# Shaping a minibinder against a protein-tyrosine-phosphatase

The target is a protein-tyrosine-phosphatase from Planctomycetota.

Target sequence: MRTVLFVCTGNTCRSPLAEAIAREWSRQQGLREQLFFASAGTHASSGSPIAEETVVALQNFGIEHSGTSKPLTAEMIRKADHVICMTPGHAEEARHLVENDPDASAKIVLLNPDEPIDDPIGMGQKAYDALAKKFRTLIPQRMKELLSHEDRSRVGSSG

Starting binder sequence: MKVKIDKDSFEGLVIKADVYEFRRRLKGTGISREDFLKLMRRHYAAQLTPEIDAYIKELVEEVYQ

Predicted starting complex, target first:
Amino acid sequence: MRTVLFVCTGNTCRSPLAEAIAREWSRQQGLREQLFFASAGTHASSGSPIAEETVVALQNFGIEHSGTSKPLTAEMIRKADHVICMTPGHAEEARHLVENDPDASAKIVLLNPDEPIDDPIGMGQKAYDALAKKFRTLIPQRMKELLSHEDRSRVGSSG
Amino acid sequence: MKVKIDKDSFEGLVIKADVYEFRRRLKGTGISREDFLKLMRRHYAAQLTPEIDAYIKELVEEVYQ
């Protein structure tokens, strides 16, 4: 089982959206027994529902998702295979949680290395819809990159 | 051959956190154990495996005790 953690600030908008899209992509690829997706927030309350705009944006693509916000912890970072952050600021906060653990720190990457994923909060439903559409392209591409590099190091690891 | 969720794994940590947080959020609504189990299965539907389903069932029993 390969594990992937998406990270944003509040864990109600960007990272649950990414989580849901990644889960559906994995199901469509026949990979649901091989991949596990979750999300957390650098400044998340525990147990908040995901934003209604996130739910609506996912529904436009036939994706059902409910979530409850989780604070990002060092234990999550250490146990995940990949930690995928929305912005460089999120990545820096995640690295700070594990600053004395170089193996954990090395797992922390950006969803889009070329451009940060902007916060859609307060920008209306169209911003959430546009982000969901962007994620449907970005997430499969990013996952294929990460899994291609990791497959060589994980072959024959247990049995 | 048994395939079970390792409770100390990433997925074990996250599934437990989700079930407990959903339970805490929804406890005041009076949601039944059966309806709560259906909700957790829907939450994980896209990645639901027999091992994840078995662990969800175990956790639902635990939080309704």
């Amino acid at each position: 089982m390969r594990t992937v953690l998406f990270v944003c600030t509040g864990n109600t908008c960007r990272s649950p959206l990414a989580e849901a899209i990644a889960r559906e992509w994995s199901r469509q690829q026949g990979l649901r027994e091989q991949l596990f997706f979750a999300s957390a927030g650098t400044h998340a309350s525990s147990g908040s529902p995901i934003a209604e705009e996130t739910v609506v944006a996912l529904q436009n693509f036939g994706i059902e998702h409910s979530g409850t916000s989780k604070p990002l912890t060092a234990e999550m970072i250490r146990k995940a295979d990949h930690v995928i952050c929305m912005t460089p600021g999120h990545a820096e906060e995640a690295r700070h949680l594990v600053e004395n653990d170089p193996d954990a720190s090395a797992k922390i990457v950006l969803l889009n290395p070329d451009e940060p994923i902007d916060d859609p909060i307060g920008m209306g439903q169209k911003a959430y819809d546009a982000l969901a559409k962007k994620f449907r392209t970005l997430i499969p591409q990013r996952m294929k990159e990460l899994l291609s590099h990791e497959d060589r190091s994980r072959v024959g690891s247990s049995g | 051959m048994k395939v079970k969720i390792d409770k100390d794994s990433f997925e074990g940590l996250v599934i437990k956190a989700d079930v407990y947080e959903f339970r805490r959020r929804l406890k005041g609504t009076g949601i039944s154990r059966e309806d709560f189990l259906k909700l957790m299965r829907r939450h994980y539907a896209a990645q639901l495996t027999p091992e994840i389903d078995a662990y969800i069932k175990e956790l639902v029993e635990e939080v309704y005790q």

Every structure and outcome here reflects a prediction model's view of the interface, not a laboratory measurement.

## The binder's first helix and its neighbors

True or false: swapping the binder's phenylalanine 22 to asparagine, arginine 25 to lysine and glutamine 47 to glutamate would favor binding. False; it is predicted to disfavor binding.

Phe22, in helix 1, lies along the target's Ser66, Gly67 and Thr68, whereas asparagine only grazes Thr68. Lys25 reaches target Gly47 but loses arginine's hold on Pro49 and the Gly67 backbone. These losses may outweigh a new salt bridge from the binder's loop residue Glu47 to target Arg23. The starting binder remains the parent, the best design so far and the base for further swaps.

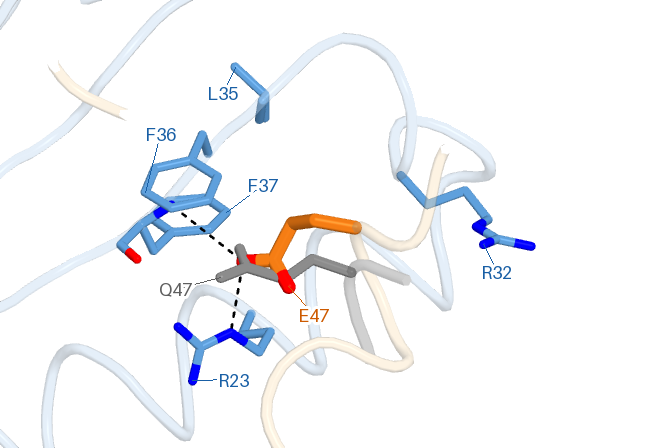
Glutamine 47 to glutamate near Arg23, Phe36 and Phe37, with the old side chain gray, the new one orange and target residues blue. Each close-up shows one of several predicted models, with close polar atoms joined by dashes; only those that persist from model to model count as bonds in the text.

Is binding enhanced by swapping glutamate 11 to aspartate, glutamate 21 to glutamine and histidine 43 to glutamate? No, predicted binding is essentially unaltered.

Asp11 still touches target Phe36, and Gln21 adds hydrogen bonds to target Ser46, Thr68 and Ser69. In helix 2, position 43 gives up a hydrogen bond to target Arg23 and gains one to Gly67. Extra hydrogen bonds need not bring a net gain, and the parent stays.

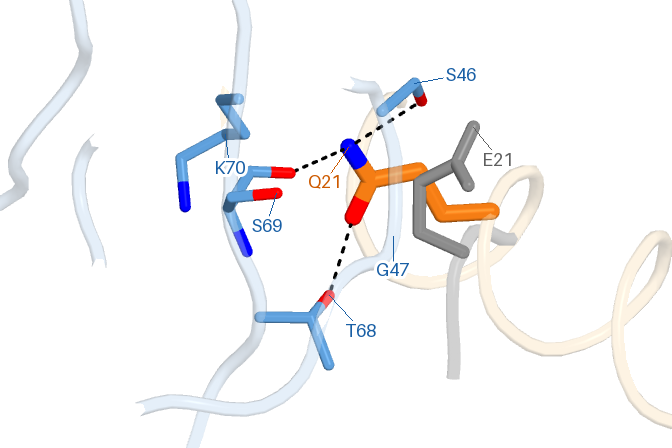
Glutamate 21 to glutamine beside target Ser46, Thr68 and Ser69.

How does phenylalanine 10 to asparagine affect the thermodynamic favorability of binding? In the model, it drops sharply.

The Phe10 ring sits among the target's Thr3, Leu5, Phe36, Ala38, Met76, Lys79 and Ala80. With asparagine, the binder cannot be placed reliably. A small polar amide probably cannot fill this largely hydrophobic pocket, and the swap is dropped.

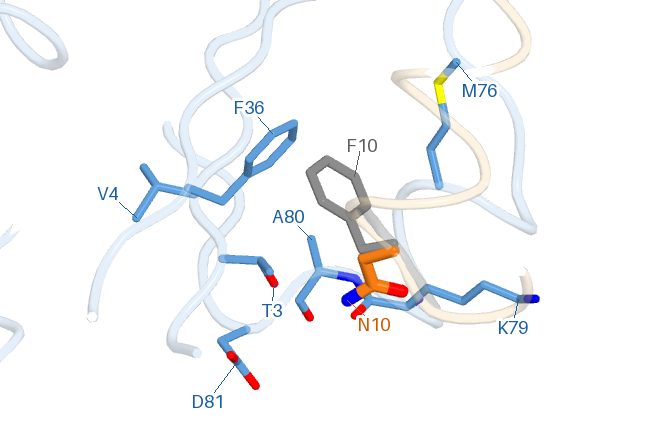
Phenylalanine 10 to asparagine, laid onto the parent's pose, near target Thr3, Phe36 and Met76.

True or false: arginine 25 to alanine would favor binding. False; the computed effect is unfavorable.

Arg25 rests against target Pro49 and donates a hydrogen bond to the Gly67 backbone. Alanine keeps no lasting contact, presumably because a methyl group cannot reach that far. The parent keeps its arginine.

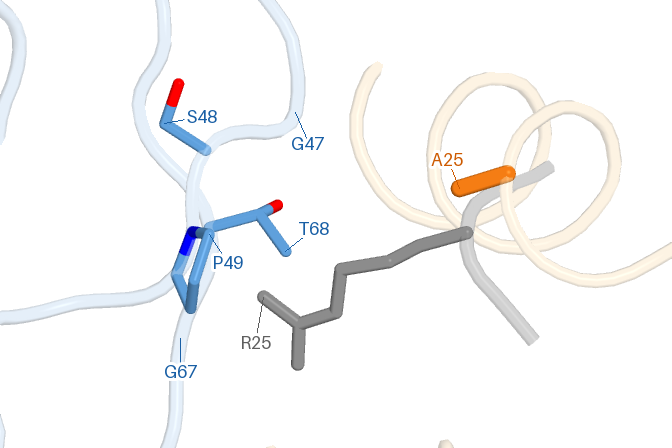
Arginine 25 to alanine opposite target Pro49 and Gly67.

## The target's loops around Gly47 and Thr68

Does glutamate 21 to serine enhance binding? Yes, predicted binding is enhanced.

Glu21 merely leans on the target's Gly47 and Thr68. Serine hydrogen-bonds to Thr68 and to the backbones of Gly47 and Ser69. A small, uncharged hydroxyl seems to fit between these loops better than a long acid. This design becomes the parent.

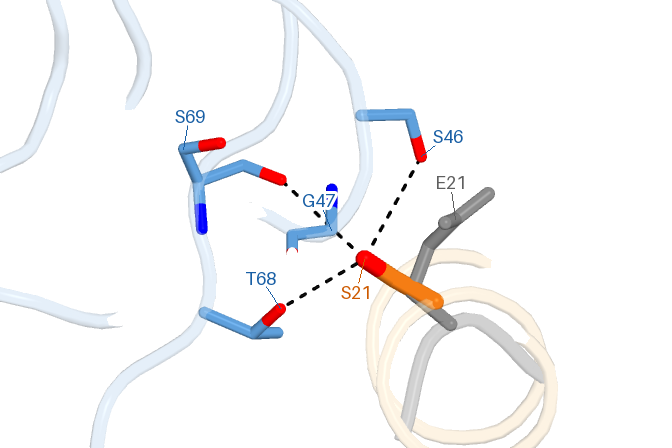
Glutamate 21 to serine among target Gly47, Thr68 and Ser69.

What happens to the favorability of binding with glutamate 11 to threonine, aspartate 18 to threonine and serine 21 to glutamine? It is predicted to stay about the same.

Thr11 keeps target Phe36 but loses Thr3. Thr18 replaces a salt bridge to target Lys70 with a hydrogen bond, and Gln21 still bonds to target Thr68 and Ser69 while adding Ser46. Polar partners remain satisfied, which may explain the tolerance. The parent is unchanged.

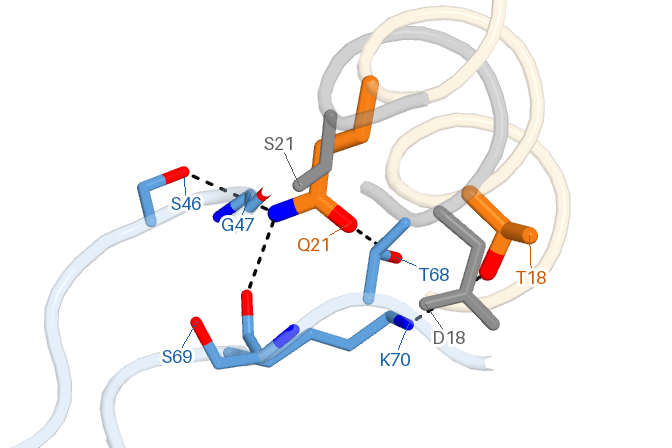
Serine 21 to glutamine and aspartate 18 to threonine beside target Ser46, Thr68 and Lys70.

True or false: phenylalanine 22 to tryptophan would favor binding. False; the model expects weaker binding.

Tryptophan covers the same target stretch, Ser66 to Thr68, but the binder's Ser21 no longer nestles against Thr68 and its Arg25 loses the Gly67 hydrogen bond. The larger ring may crowd its neighbors, and it is not kept.

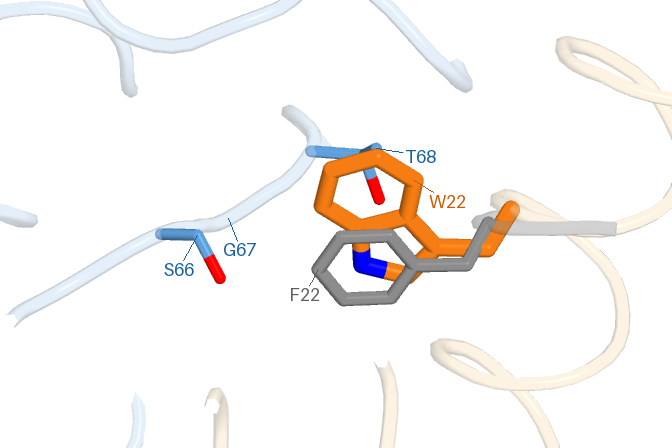
Phenylalanine 22 to tryptophan over target Ser66, Gly67 and Thr68.

Is binding enhanced by phenylalanine 22 to glutamine? No, the prediction is essentially unaltered.

Glutamine touches only target Thr68, and the binder's Ser21 and Arg25 shed some contacts too. The contacts do not explain why this costs so little, but the position evidently does not require a ring. Phe22 stays in the parent.

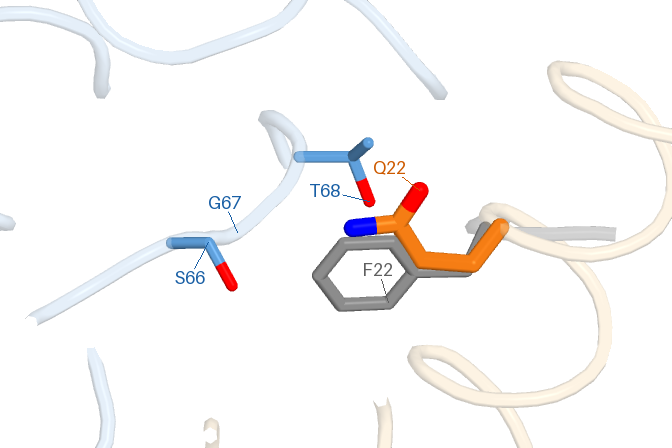
Phenylalanine 22 to glutamine by target Ser66, Gly67 and Thr68.

## The target's strands around Phe36

How is the favorability of binding affected by phenylalanine 10 to valine? Computed favorability falls steeply.

Valine still meets the target's Thr3, Lys79 and Ala80 but misses Leu5, Phe36, Ala38 and Met76. Farther along the helix, the binder's Ser21 and Arg25 lose hydrogen bonds. Together with the asparagine result, this suggests that the pocket needs bulk as well as hydrophobicity. Phe10 is retained.

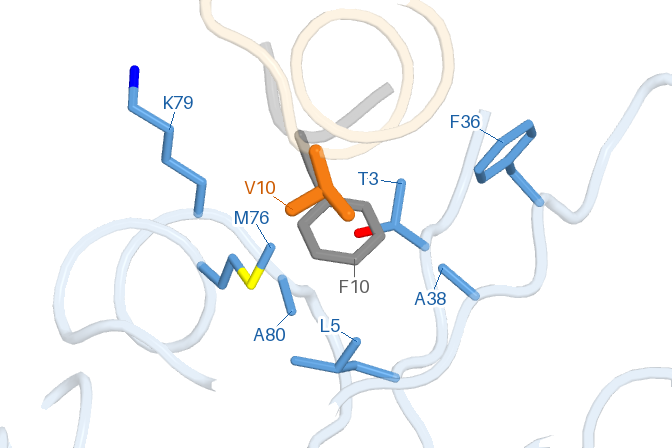
Phenylalanine 10 to valine among target Thr3, Leu5, Phe36 and Met76.

True or false: glutamate 11 to arginine would favor binding. True, according to the prediction.

Glu11 touches the target's Thr3 and Phe36, while arginine touches Met1 and Phe36. Its long aliphatic stem may suit those nonpolar side chains, though no salt bridge appears and the contacts leave the reason uncertain. Arg11 joins Ser21 in the new parent.

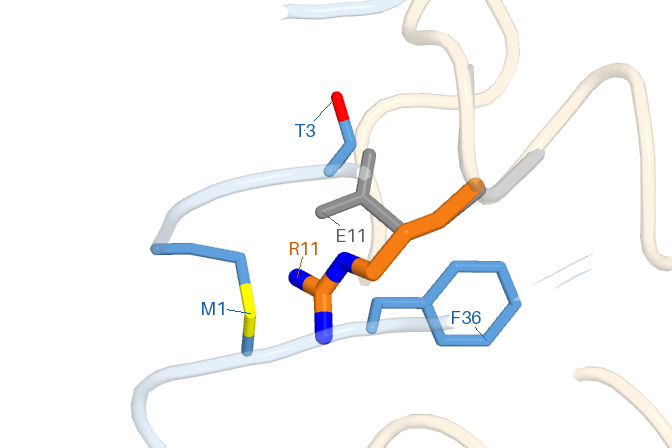
Glutamate 11 to arginine near target Met1, Thr3 and Phe36.

## The binder's first helix and the loop after its second

Is binding enhanced by leucine 13 to phenylalanine, arginine 25 to alanine and glutamine 47 to arginine? No, predicted binding is greatly diminished, and the model finds no dependable arrangement for the complex.

In the parent, Leu13 lies against target Glu75 and Met76, and Gln47 against target Arg23 and Phe36. Alanine 25 has already been unfavorable alone. A bulkier residue 13, or a positive charge beside target Arg23, could add to the damage, but their shares cannot be separated. None is kept.

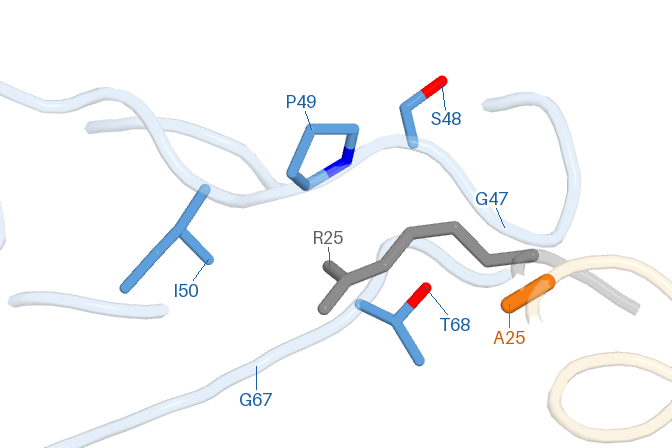
Arginine 25 to alanine, laid onto the parent's pose, near target Gly47, Pro49 and Gly67.

How does favorability respond to serine 21 to aspartate, alanine 46 to glutamate and glutamine 47 to asparagine? It goes down in the model.

Asp21 keeps a hydrogen bond to target Ser46 but loses serine's bonds to Gly47, Thr68 and Ser69. Glu46 brings a negative charge close to target Glu24. Asn47 bonds to the target backbone at Arg32 and Leu35 instead of Phe37, and leaves Arg23. Any of these could contribute, and the parent stands.

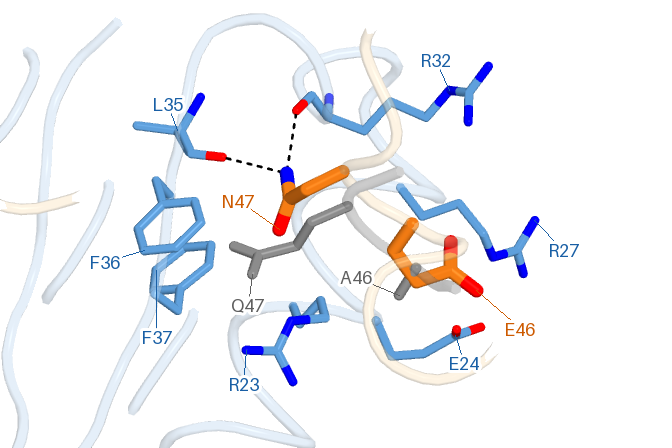
Glutamine 47 to asparagine and alanine 46 to glutamate near target Arg23, Glu24 and Phe36.

True or false: alanine 46 to leucine would favor binding. False; it is expected to weaken binding.

Alanine touches target Arg23, and leucine reaches Arg27 as well. However, the binder's His43 and Tyr44 lose Arg23, and its Ile15 loses target Phe36. Extra bulk in this loop may push neighbors away, so Ala46 stays.

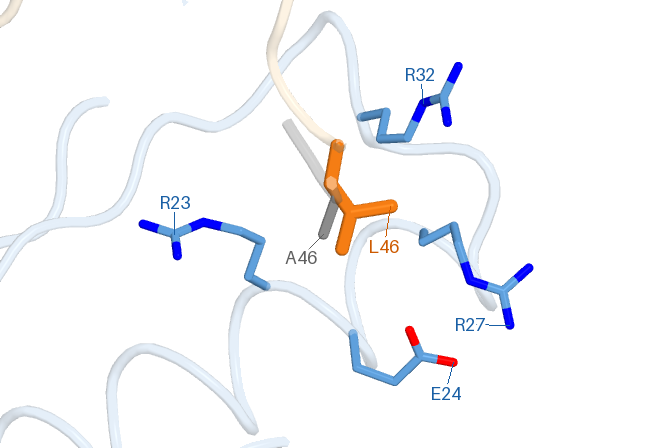
Alanine 46 to leucine facing target Arg23 and Arg27.

Is binding enhanced by leucine 13 to isoleucine, tyrosine 20 to alanine and alanine 45 to glutamate? Yes, the model predicts an enhancement.

Ile13 meets target Glu75 and Met76 just as leucine does. Ala20 brushes target Ser46, where tyrosine has no stable contact, and residue 45 skims target Arg32 before and after. The binder's Phe22 backbone gains a hydrogen bond to target Thr68. These modest changes do not clearly explain the gain or single out a swap. All three enter the parent.

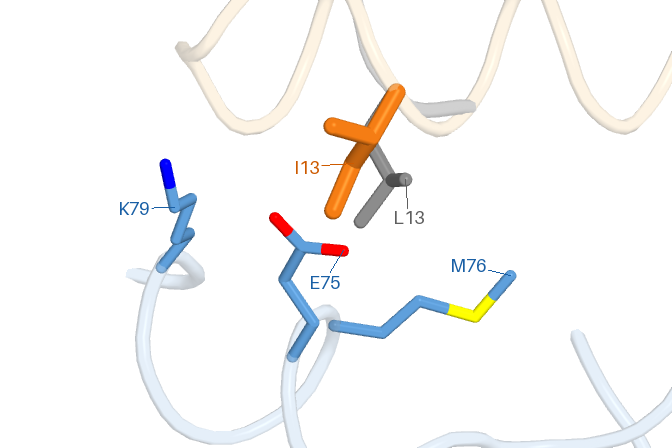
Leucine 13 to isoleucine beside target Glu75, Met76 and Lys79.

How does arginine 25 to alanine affect the favorability of binding in this parent? The predicted favorability drops greatly.

Here Arg25 lies against the target's Gly47, Pro49 and Thr68, and without it the binder has no trustworthy placement. Its Gly67 hydrogen bond is already absent in this parent, so the long side chain's surface contact probably matters in itself. Arginine stays.

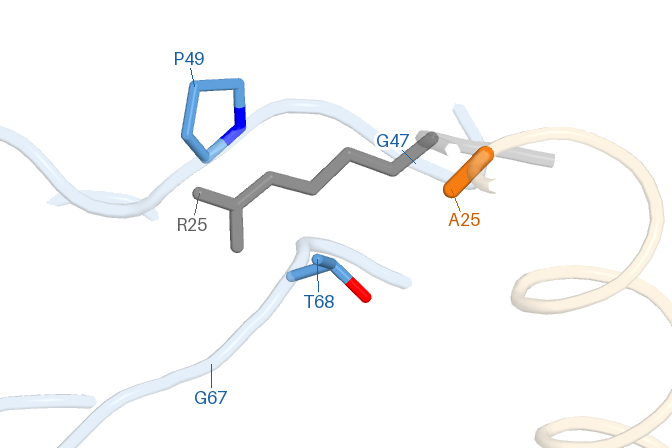
Arginine 25 to alanine, laid onto the parent's pose, by target Gly47, Pro49 and Thr68.

True or false: alanine 17 to tyrosine, aspartate 18 to serine and leucine 48 to serine would favor binding. False; the prediction is for weaker binding.

Tyr17 presses against the target's Lys70, Thr73 and Met76, where alanine makes only glancing contact, and the Ser48 backbone gains a hydrogen bond to target Arg32. But Ser18 forfeits the Lys70 salt bridge, the binder's Ile13 leaves target Met76, and its His43 and Tyr44 leave target Arg23. The losses appear to outweigh the gains, and the parent is retained.

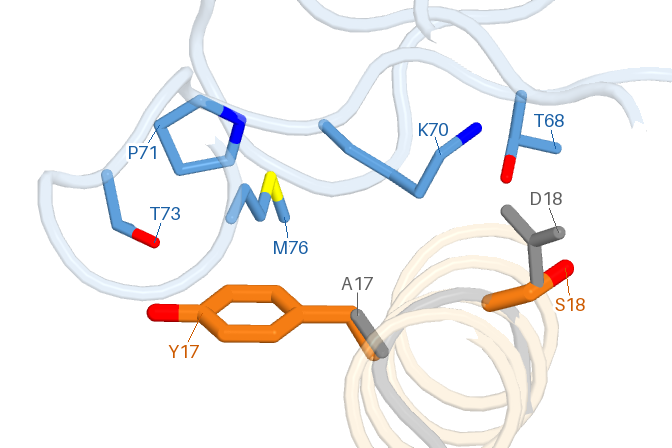
Alanine 17 to tyrosine and aspartate 18 to serine near target Lys70, Thr73 and Met76.

## What this target wants

The best design carries Arg11, Ile13, Ala20, Ser21 and Glu45. It is predicted to bind far better than the starting binder, with a confidently modelled interface.

Final binder sequence: MKVKIDKDSFRGIVIKADVASFRRRLKGTGISREDFLKLMRRHYEAQLTPEIDAYIKELVEEVYQ

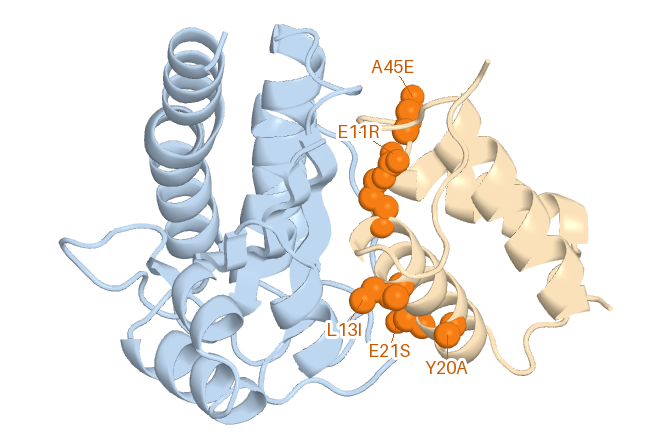
The final complex, with the target pale blue, the binder pale orange and side chains that differ from the start as orange spheres.

The predictions favor a large hydrophobic ring at binder position 10, filling the pocket by target Leu5, Phe36 and Met76, and arginine's long reach at 25, toward target Pro49. They favor serine at 21 for hydrogen bonding to the target's loops, and arginine at 11 beside target Met1 and Phe36.

The binder's Val14, Ile15, Tyr44, Gln47 and Ile52 also surround target Phe36, and its Asp18 pairs with target Lys70, though none of these is tested alone. Ile13, Ala20 and Glu45 are supported only as a group.

The predictions argue against shrinking binder positions 10 or 25, enlarging 22 to tryptophan, or replacing the small Ala46 with leucine. More tentatively, they discourage acids at 21 and 46.